# Mutations at a nanobody interface with a PqqD family protein

A leucine on one helix of the target, a PqqD family protein from Parvularculaceae, lay beneath a cluster of hydrophobic side chains from the starting nanobody. All structures and outcomes described here are computed predictions, untested by experiment.

Target sequence: MYVVPDRVVAAPVPEGVAILNTQTNRYYTLNSVGEYIWRGLCDGQTSDVIIAGLAETYDVEASRAEADLSALLSQLENAGLIAQSNEPA

Starting nanobody: QVQLVESGGGLAKPGGSLRLSCVATGTSLRLYRAGWYRQAPGKDRELVAEIMVFGFAEYADSVKGRFTISRDDAKNAVYLQMSDLKSEDTAVYYCNINLRSYNRRRGDTDNYWGQGTRVTVSS

Backbone model:
Amino acid sequence: MYVVPDRVVAAPVPEGVAILNTQTNRYYTLNSVGEYIWRGLCDGQTSDVIIAGLAETYDVEASRAEADLSALLSQLENAGLIAQSNEPA
Amino acid sequence: QVQLVESGGGLAKPGGSLRLSCVATGTSLRLYRAGWYRQAPGKDRELVAEIMVFGFAEYADSVKGRFTISRDDAKNAVYLQMSDLKSEDTAVYYCNINLRSYNRRRGDTDNYWGQGTRVTVSS
């Protein structure tokens, strides 16, 4: 399960979302589909929930959504924009 | 064989806009991290912006809020929308793609560059 650290701030922009890692001062953007994923992460949704929503909302096969989401999650984690939670349910 | 063709450069006035395009042939851009670099006279080549899946993009501090990178996998293209241009943006702009983990084969390169397109911003 992923969480968005307190050091990360985000704001909507016309084409998606802008994200700042305030610890590194690095600036990132996501398009509208990426924003959908970002909001799911901020809301504490699991990967399975996000994949199902992508497949339904964007008319994309679940296996493709899973692969693309896995790539994005790795990149977001490497940028320090999300972290894995060790907190039990 | 992979080729990247940049276009859209030219002369602009301060505050103006230009849109750079990079069209790839010989490979699908979907598999690549793509980006724009620039090199001003007498300076080293520097990253301007790069883009990954779902439009996940990172920008150099000098261009954030003014430039937008995007990709269109159906057209096999990467774009750089430049707005609020400044004289400091004058440079040759290069399209780059890089495959990280991936379809690499022994002896093959997975780092490709275009020939560059010149942008000149002058008062």

Numbering is sequential along each chain, not by an antibody scheme. The leucine, L72, belonged to a helical face adjoining a strand that ran from R26 to L30. The nanobody's CDR2 loop spanned both, with V53, F54 and F56 against target L72 and the A57 backbone hydrogen-bonded to target T29. In CDR1, R30 formed a salt bridge with target D68. Each trial mutated the working design, the best nanobody up to that point.

## Trial 1: V53→T, F54→L, F56→W

In CDR2, V53 touched target A71 and L72, F54 lay against target V33, G34, I37, D68 and L72, and F56 covered target Y28, L30, L72, Q75, L76 and L81. Predicted affinity fell, and the starting design was retained. No reliable pose emerged. Reshaping three neighboring hydrophobic side chains probably spoiled their fit.

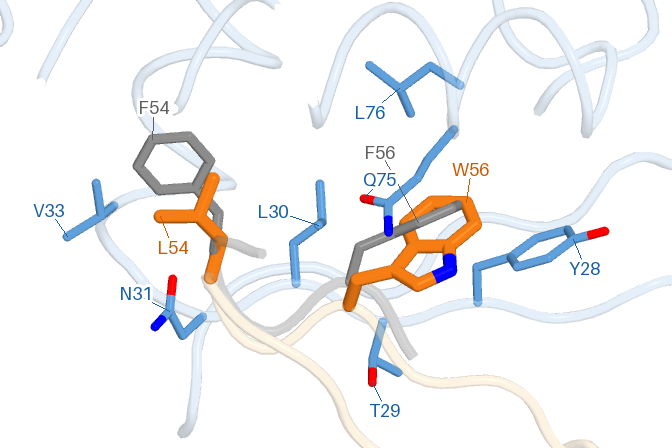
F56→W and F54→L near target Y28, L30, V33 and L76, with old side chains gray, new ones orange and target residues blue. Dashes in these pictures mark polar contacts in a single prediction; some don't hold up in repeat predictions, and the text doesn't count them.

## Trial 2: A34→G, Y102→T

Neither A34 in CDR1 nor Y102 in CDR3 made steady contact with the target. Predicted affinity rose, and both mutations entered the working design. The new residues also lacked steady partners, so contacts did not explain the gain.

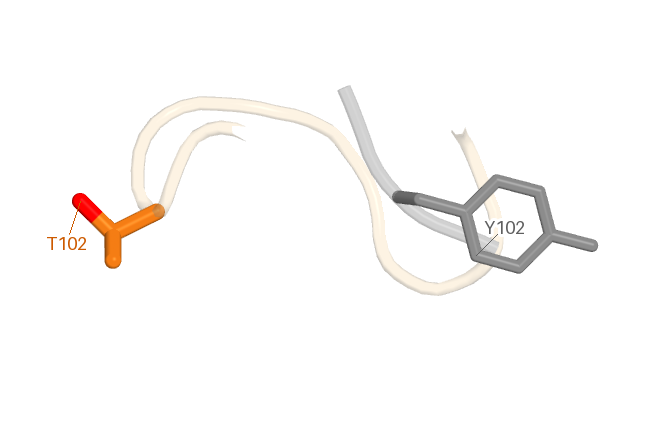
Y102→T, with no target residue close enough to draw.

## Trial 3: G55→L, Y59→F

Within CDR2, G55 grazed target T29, L30 and N31, while Y59 rested on target Y27. Predicted affinity dropped sharply, and the pair was discarded. The complex could not be placed with confidence. Glycine permits tight turns and takes little room, so leucine may have strained the loop, although the lost tyrosine hydroxyl could also have mattered.

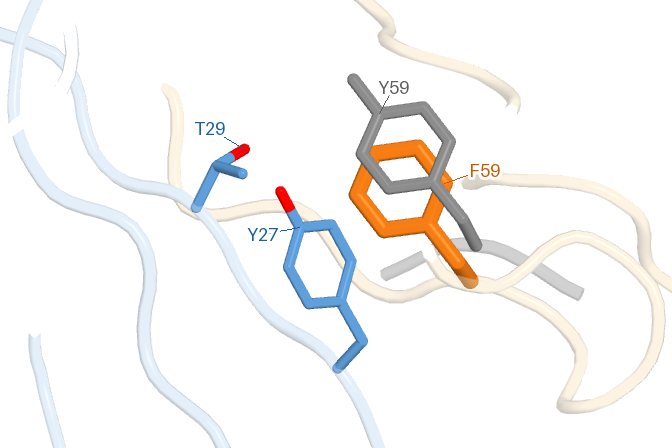
Y59→F beside target Y27 and T29.

## Trial 4: M52→A, Y59→I, D110→Y

M52 in CDR2 leaned on target Q75, Y59 lay on target Y27, and D110 in CDR3 had no steady partner. The result was a rise in predicted affinity, and all three mutations were carried forward.

A52 and I59 only brushed the same partners, and Y110 stayed clear of the target. Elsewhere, nanobody R30 packed against target R64, and nanobody R100 gained a hydrogen bond to target N78. Smaller CDR2 side chains may have let the nanobody settle differently, but no single mutation could be credited.

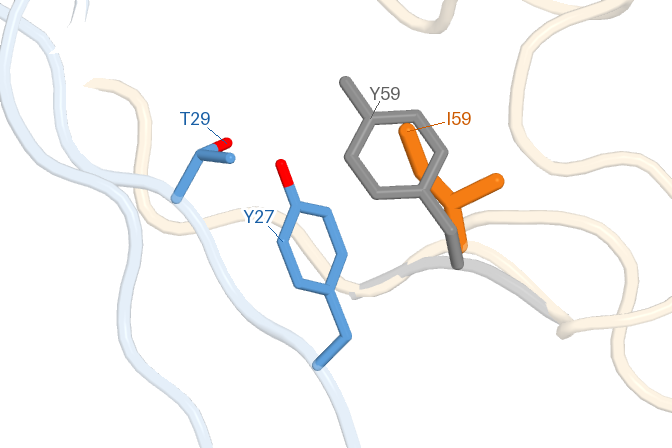
Y59→I beside target Y27 and T29.

## Trial 5: Y32→F, N98→L, R104→P, D108→E

Y32 in CDR1 and the three CDR3 residues all lacked steady target contacts. Predicted affinity increased, making this the working design.

F32 now packed on target A71 and P104 on target S63 and R64, while L98 and E108 found no partner. The I59 backbone hydrogen-bonded to target Y27, and its packing there firmed. Nanobody R30 lost its contacts with target R64 and D68. In this design nanobody R100 paired with D68, despite approaching the like charge of R64. New packing along the helix plausibly contributed, as may the removal of a positive charge at position 104.

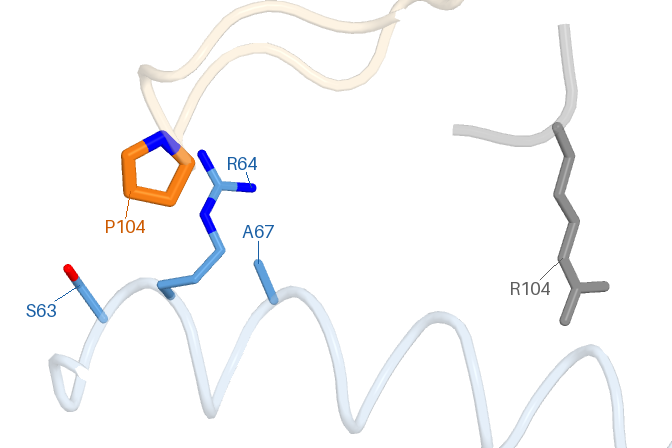
R104→P near target S63, R64 and A67.

## Trial 6: G55→Q, T102→E

G55 lightly touched target T29 to N31, and the T102 backbone by now hydrogen-bonded to target R64. Predicted affinity declined, so neither mutation was kept. Q55 packed on N31, and E102 preserved the backbone bond without forming a salt bridge. The added contact may not have repaid the loss of glycine's flexibility.

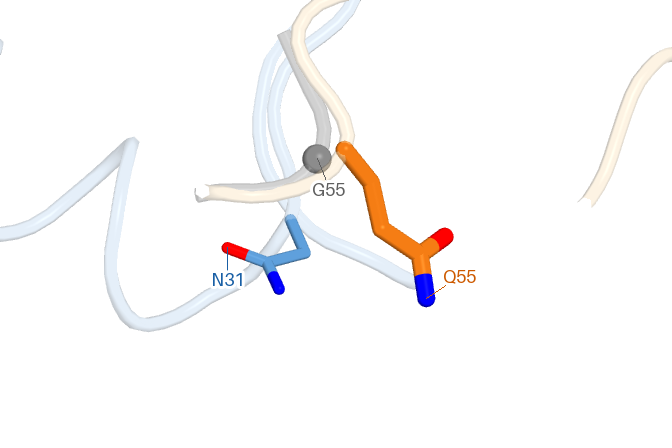
G55→Q next to target N31.

## Trial 7: F32→G, F54→I, A57→M

F32 rested on target A71, and F54 on target V33, I37, D68 and L72. The backbones of F54 and A57 bonded to target N31 and T29, respectively. A large fall in predicted affinity ruled out the set. The pose became uncertain, perhaps because two aromatic rings had been removed from the helical face at once.

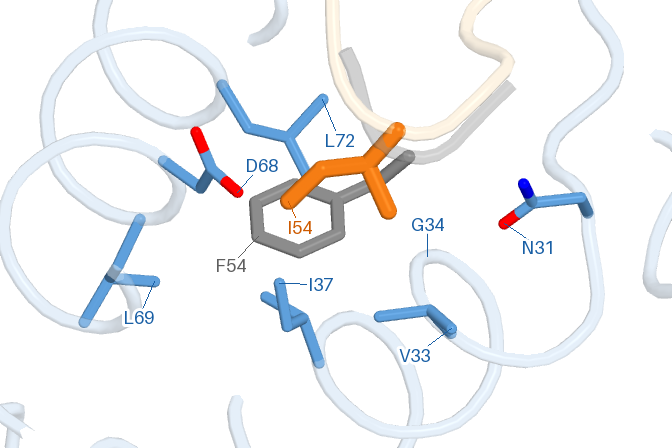
F54→I among target N31, V33, I37, D68 and L72.

## Trial 8: F54→Y, G55→L

F54 occupied the patch around target V33, I37 and L72, with G55 skimming target N31 and its neighbors. Predicted affinity fell steeply, and the working design stood.

Y54 kept the packing and the backbone bond to N31 and also reached target G34, while L55 packed on N31. The contacts therefore showed no obvious defect. A hydroxyl in a largely nonpolar patch, or strain at the former glycine, could have been the cost.

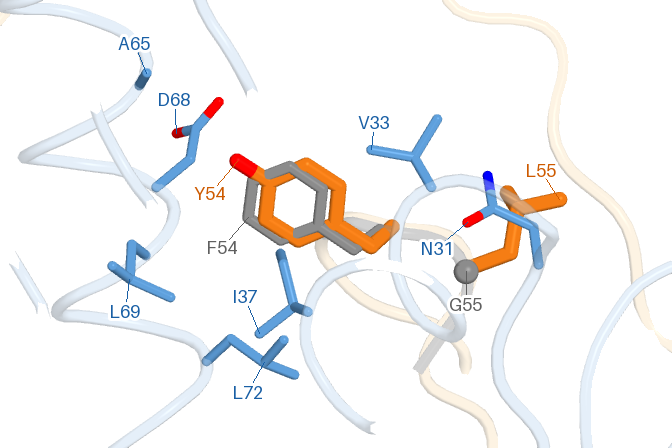
F54→Y and G55→L near target N31, V33, I37, D68 and L72.

## Trial 9: F56→N, I59→L, T102→M

F56 bridged target Y28 and L30 on the strand and L72 to L81 opposite. I59 packed on and hydrogen-bonded to target Y27, and the T102 backbone held target R64. The variant was rejected with much lower predicted affinity. It had no dependable pose. The likeliest cause was small, polar asparagine replacing a ring on a broad hydrophobic surface.

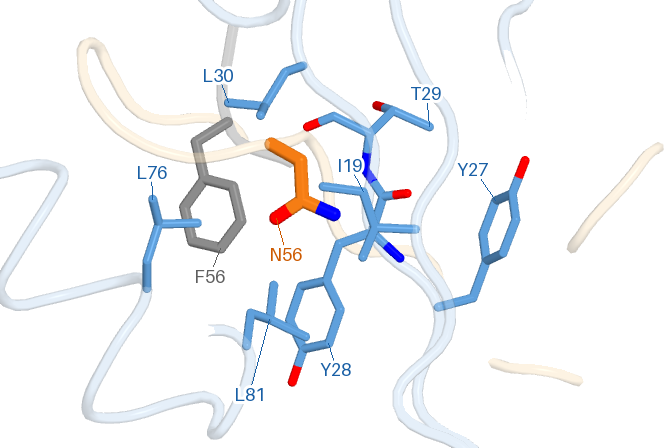
F56→N overlaid on the earlier pose, near target Y28, L30, L76 and L81.

## Trial 10: A52→L, V53→S, F54→Y, G55→L

A52 grazed target Q75, V53 packed on target D68 and L72, F54 sat against target V33 and I37, and G55 lay near target N31. Predicted affinity decreased greatly, and none of the mutations was adopted.

The loop rearranged. L52 reached target Y28, both L52 and S53 hydrogen-bonded to Q75, and Y54 bonded to D68. L55 took over the backbone pairing with N31 and the packing on V33 and L72. Nanobody F32 lost target A71, and nanobody R100 lost its salt bridge. The new hydrogen bonds apparently could not replace the original arrangement.

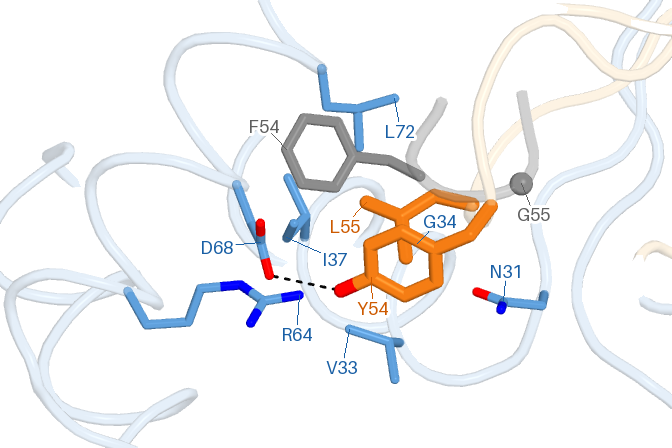
F54→Y and G55→L near target N31, V33, D68 and L72.

## Trial 11: V53→G, I59→Y

V53 lay against target D68 and L72, and I59 met target Y27 through both packing and a backbone bond. Predicted affinity went down, leaving the working design unchanged. G53 only skimmed L72 and target Q75, Y59 packed without the backbone bond, and nanobody F32 left target A71. Contact seemed to loosen on both helix and strand.

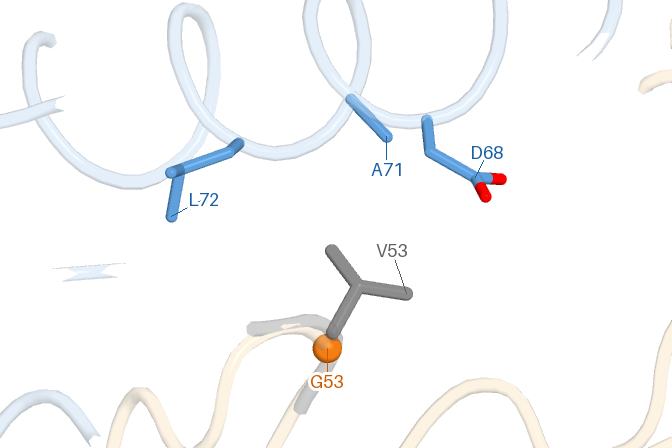
V53→G facing target D68, A71 and L72.

## Trial 12: G55→E, R100→L

G55 sat lightly against target T29 to N31, and R100 in CDR3 formed its salt bridge with target D68, close to target R64. Predicted affinity fell markedly, and the pair was dropped. No binding mode was trustworthy. Leucine could not maintain the salt bridge, and glutamate probably burdened the CDR2 turn.

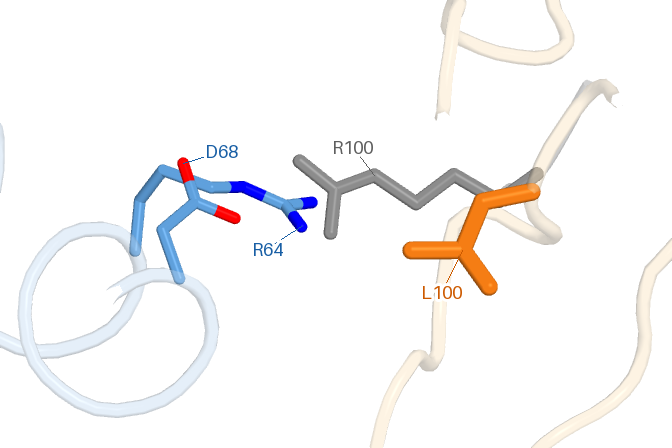
R100→L overlaid on the earlier pose, near target R64 and D68.

## Trial 13: F56→L, A57→Y, N103→Q

F56 covered the surface around target L30 and L76, A57 paired with the target T29 backbone, and N103 in CDR3 brushed target R64. The loss in predicted affinity was large, so the set went no further. The pose was unresolved. Leucine, although hydrophobic, may have filled the site less well than a ring, and tyrosine may have crowded the strand.

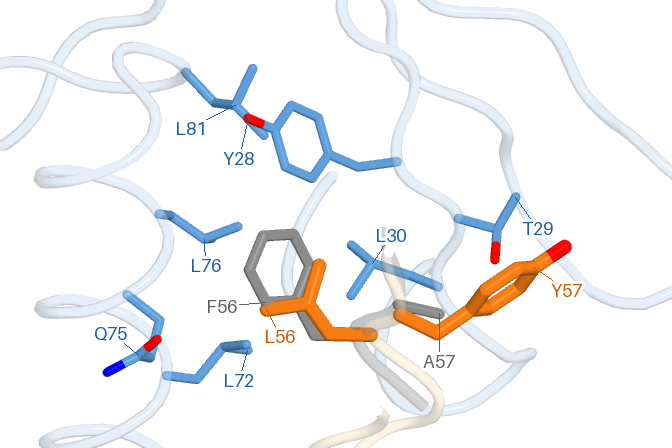
F56→L and A57→Y near target Y28, T29, L30 and L76.

## Trial 14: V53→P, S101→P

V53 contacted target D68 and L72, while the S101 backbone in CDR3 hydrogen-bonded to target R64. Predicted affinity was far lower, and both prolines were discarded. No confident placement was found. Proline restricts the backbone and lacks an amide hydrogen, so it could have distorted either loop.

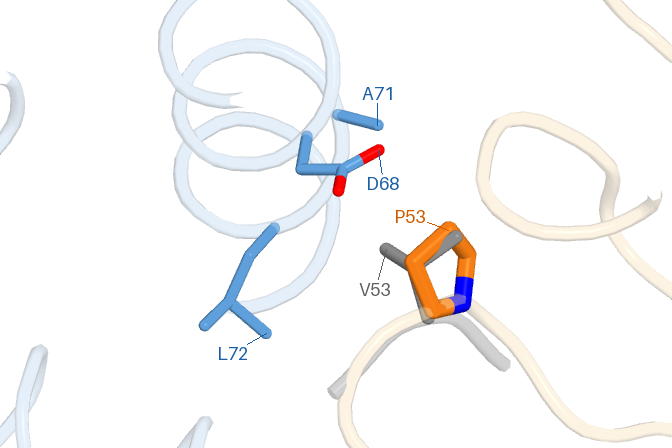
V53→P facing target D68, A71 and L72.

## Trial 15: R33→A, V53→T

R33 in CDR1 just reached target Q75, and V53 packed on target D68 and L72. The working design was retained because predicted affinity fell. A33 had no steady contact, and T53 only grazed D68, L72 and Q75. Threonine resembles valine in shape but trades a methyl for a hydroxyl, which probably suited this spot less well.

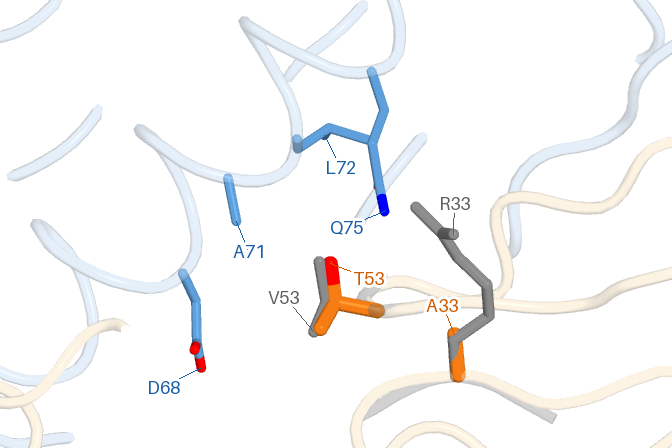
V53→T and R33→A near target D68, A71, L72 and Q75.

## Trial 16: F54→K, E58→S, S101→Q

F54 lay among target V33, I37 and L72. E58 in CDR2 formed a salt bridge with target R26 and packed on target Y28, and the S101 backbone bonded to target R64. Predicted affinity dropped substantially, and the set was rejected. The pose was unreliable. Placing a charge in the hydrophobic patch while removing a salt bridge could have cost the design twice.

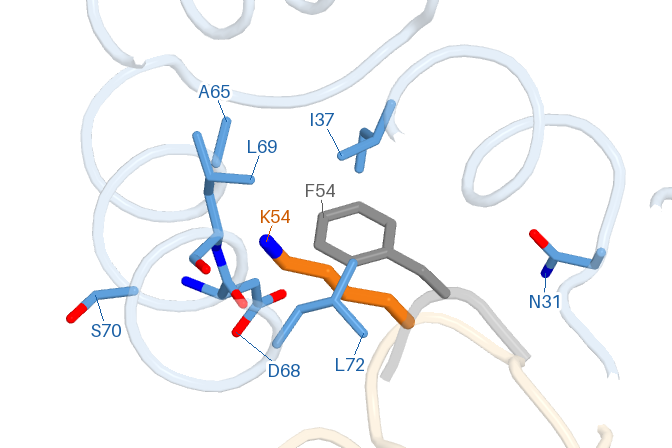
F54→K overlaid on the earlier pose, near target I37, D68 and L72.

## Trial 17: F54→Y, G55→S, F56→I

F54 and F56 flanked target L72, with F56 extending to target Y28 and L81, and G55 grazed target N31. A steep fall in predicted affinity left the working design in place.

Y54 preserved the old contacts, S55 hydrogen-bonded to N31, and nanobody V53 gained target A71. However, I56 no longer reached Y28 or L81. That shorter reach may have added to any penalty from the new hydroxyl or the lost glycine.

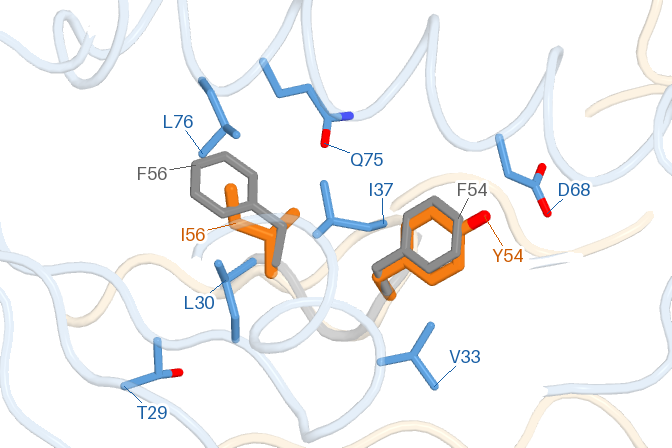
F54→Y and F56→I near target L30, V33, I37 and L76.

## Trial 18: A52→S, V53→T, F56→L, I59→Y

A52 brushed target Q75, V53 and F56 both packed on target L72, and I59 was bonded to target Y27. Predicted affinity fell a long way, and nothing was carried forward. With no credible pose to inspect, the cause was uncertain, though a more polar loop and the missing ring at 56 probably weakened hydrophobic packing.

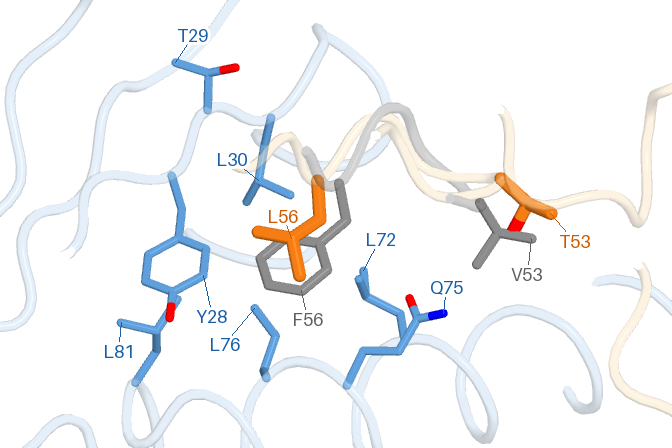
F56→L and V53→T near target Y28, L30, L72 and L76.

## Trial 19: V53→P, T102→Y

V53 rested on target D68 and L72, and T102, originally a tyrosine, held target R64 through its backbone. Predicted affinity declined sharply, so the pair was set aside. The pose was again in doubt. Proline may have bent CDR2 out of register, but its effect could not be separated from the tyrosine's.

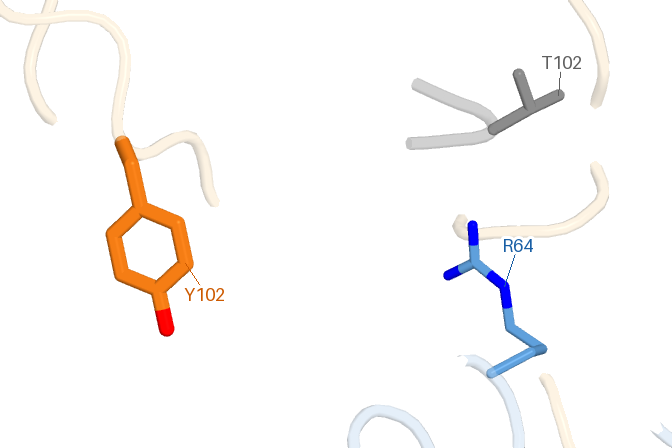
T102→Y overlaid on the earlier pose, near target R64.

## Final design and what the target favors

The best design came from trial 5. It carried Y32→F, A34→G, M52→A, Y59→I, N98→L, Y102→T, R104→P, D108→E and D110→Y. Its predicted affinity was far above the starting value, and its interface was modelled with confidence.

Final nanobody: QVQLVESGGGLAKPGGSLRLSCVATGTSLRLFRGGWYRQAPGKDRELVAEIAVFGFAEIADSVKGRFTISRDDAKNAVYLQMSDLKSEDTAVYYCNILLRSTNPRRGETYNYWGQGTRVTVSS

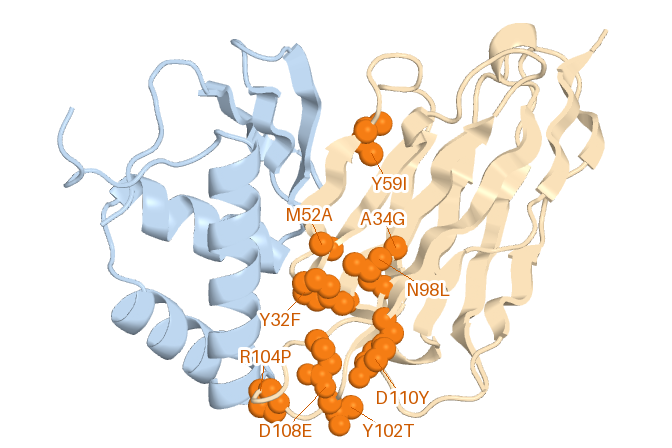
The final complex, with the target pale blue, the nanobody pale orange and side chains that differ from the start as orange spheres.

The predictions favored a hydrophobic CDR2 core around target L72: valine at 53, phenylalanine at 54 against target V33 and I37, and phenylalanine at 56 reaching from target Y28 to L81. Glycine was preferred between the rings. Alongside this core, they favored backbone pairing of nanobody F54, A57 and I59 with target N31, T29 and Y27, and an acidic residue at 58 facing target R26.

Along the helix, the favored arrangement placed a nonpolar ring at 32 on target A71, arginine at 100 beside target D68, the backbone of 101 and 102 against target R64, and proline at 104 on target S63 and R64.

The predictions argued against polar or proline replacements at 53, smaller or more polar side chains at 54 and 56, and any tested side chain at 55, even when new hydrogen bonds appeared. Every variant that altered positions 53 to 56 lost predicted affinity, whereas the gains came from outside that stretch. Because mutations were always combined, these preferences for individual positions remain inferences.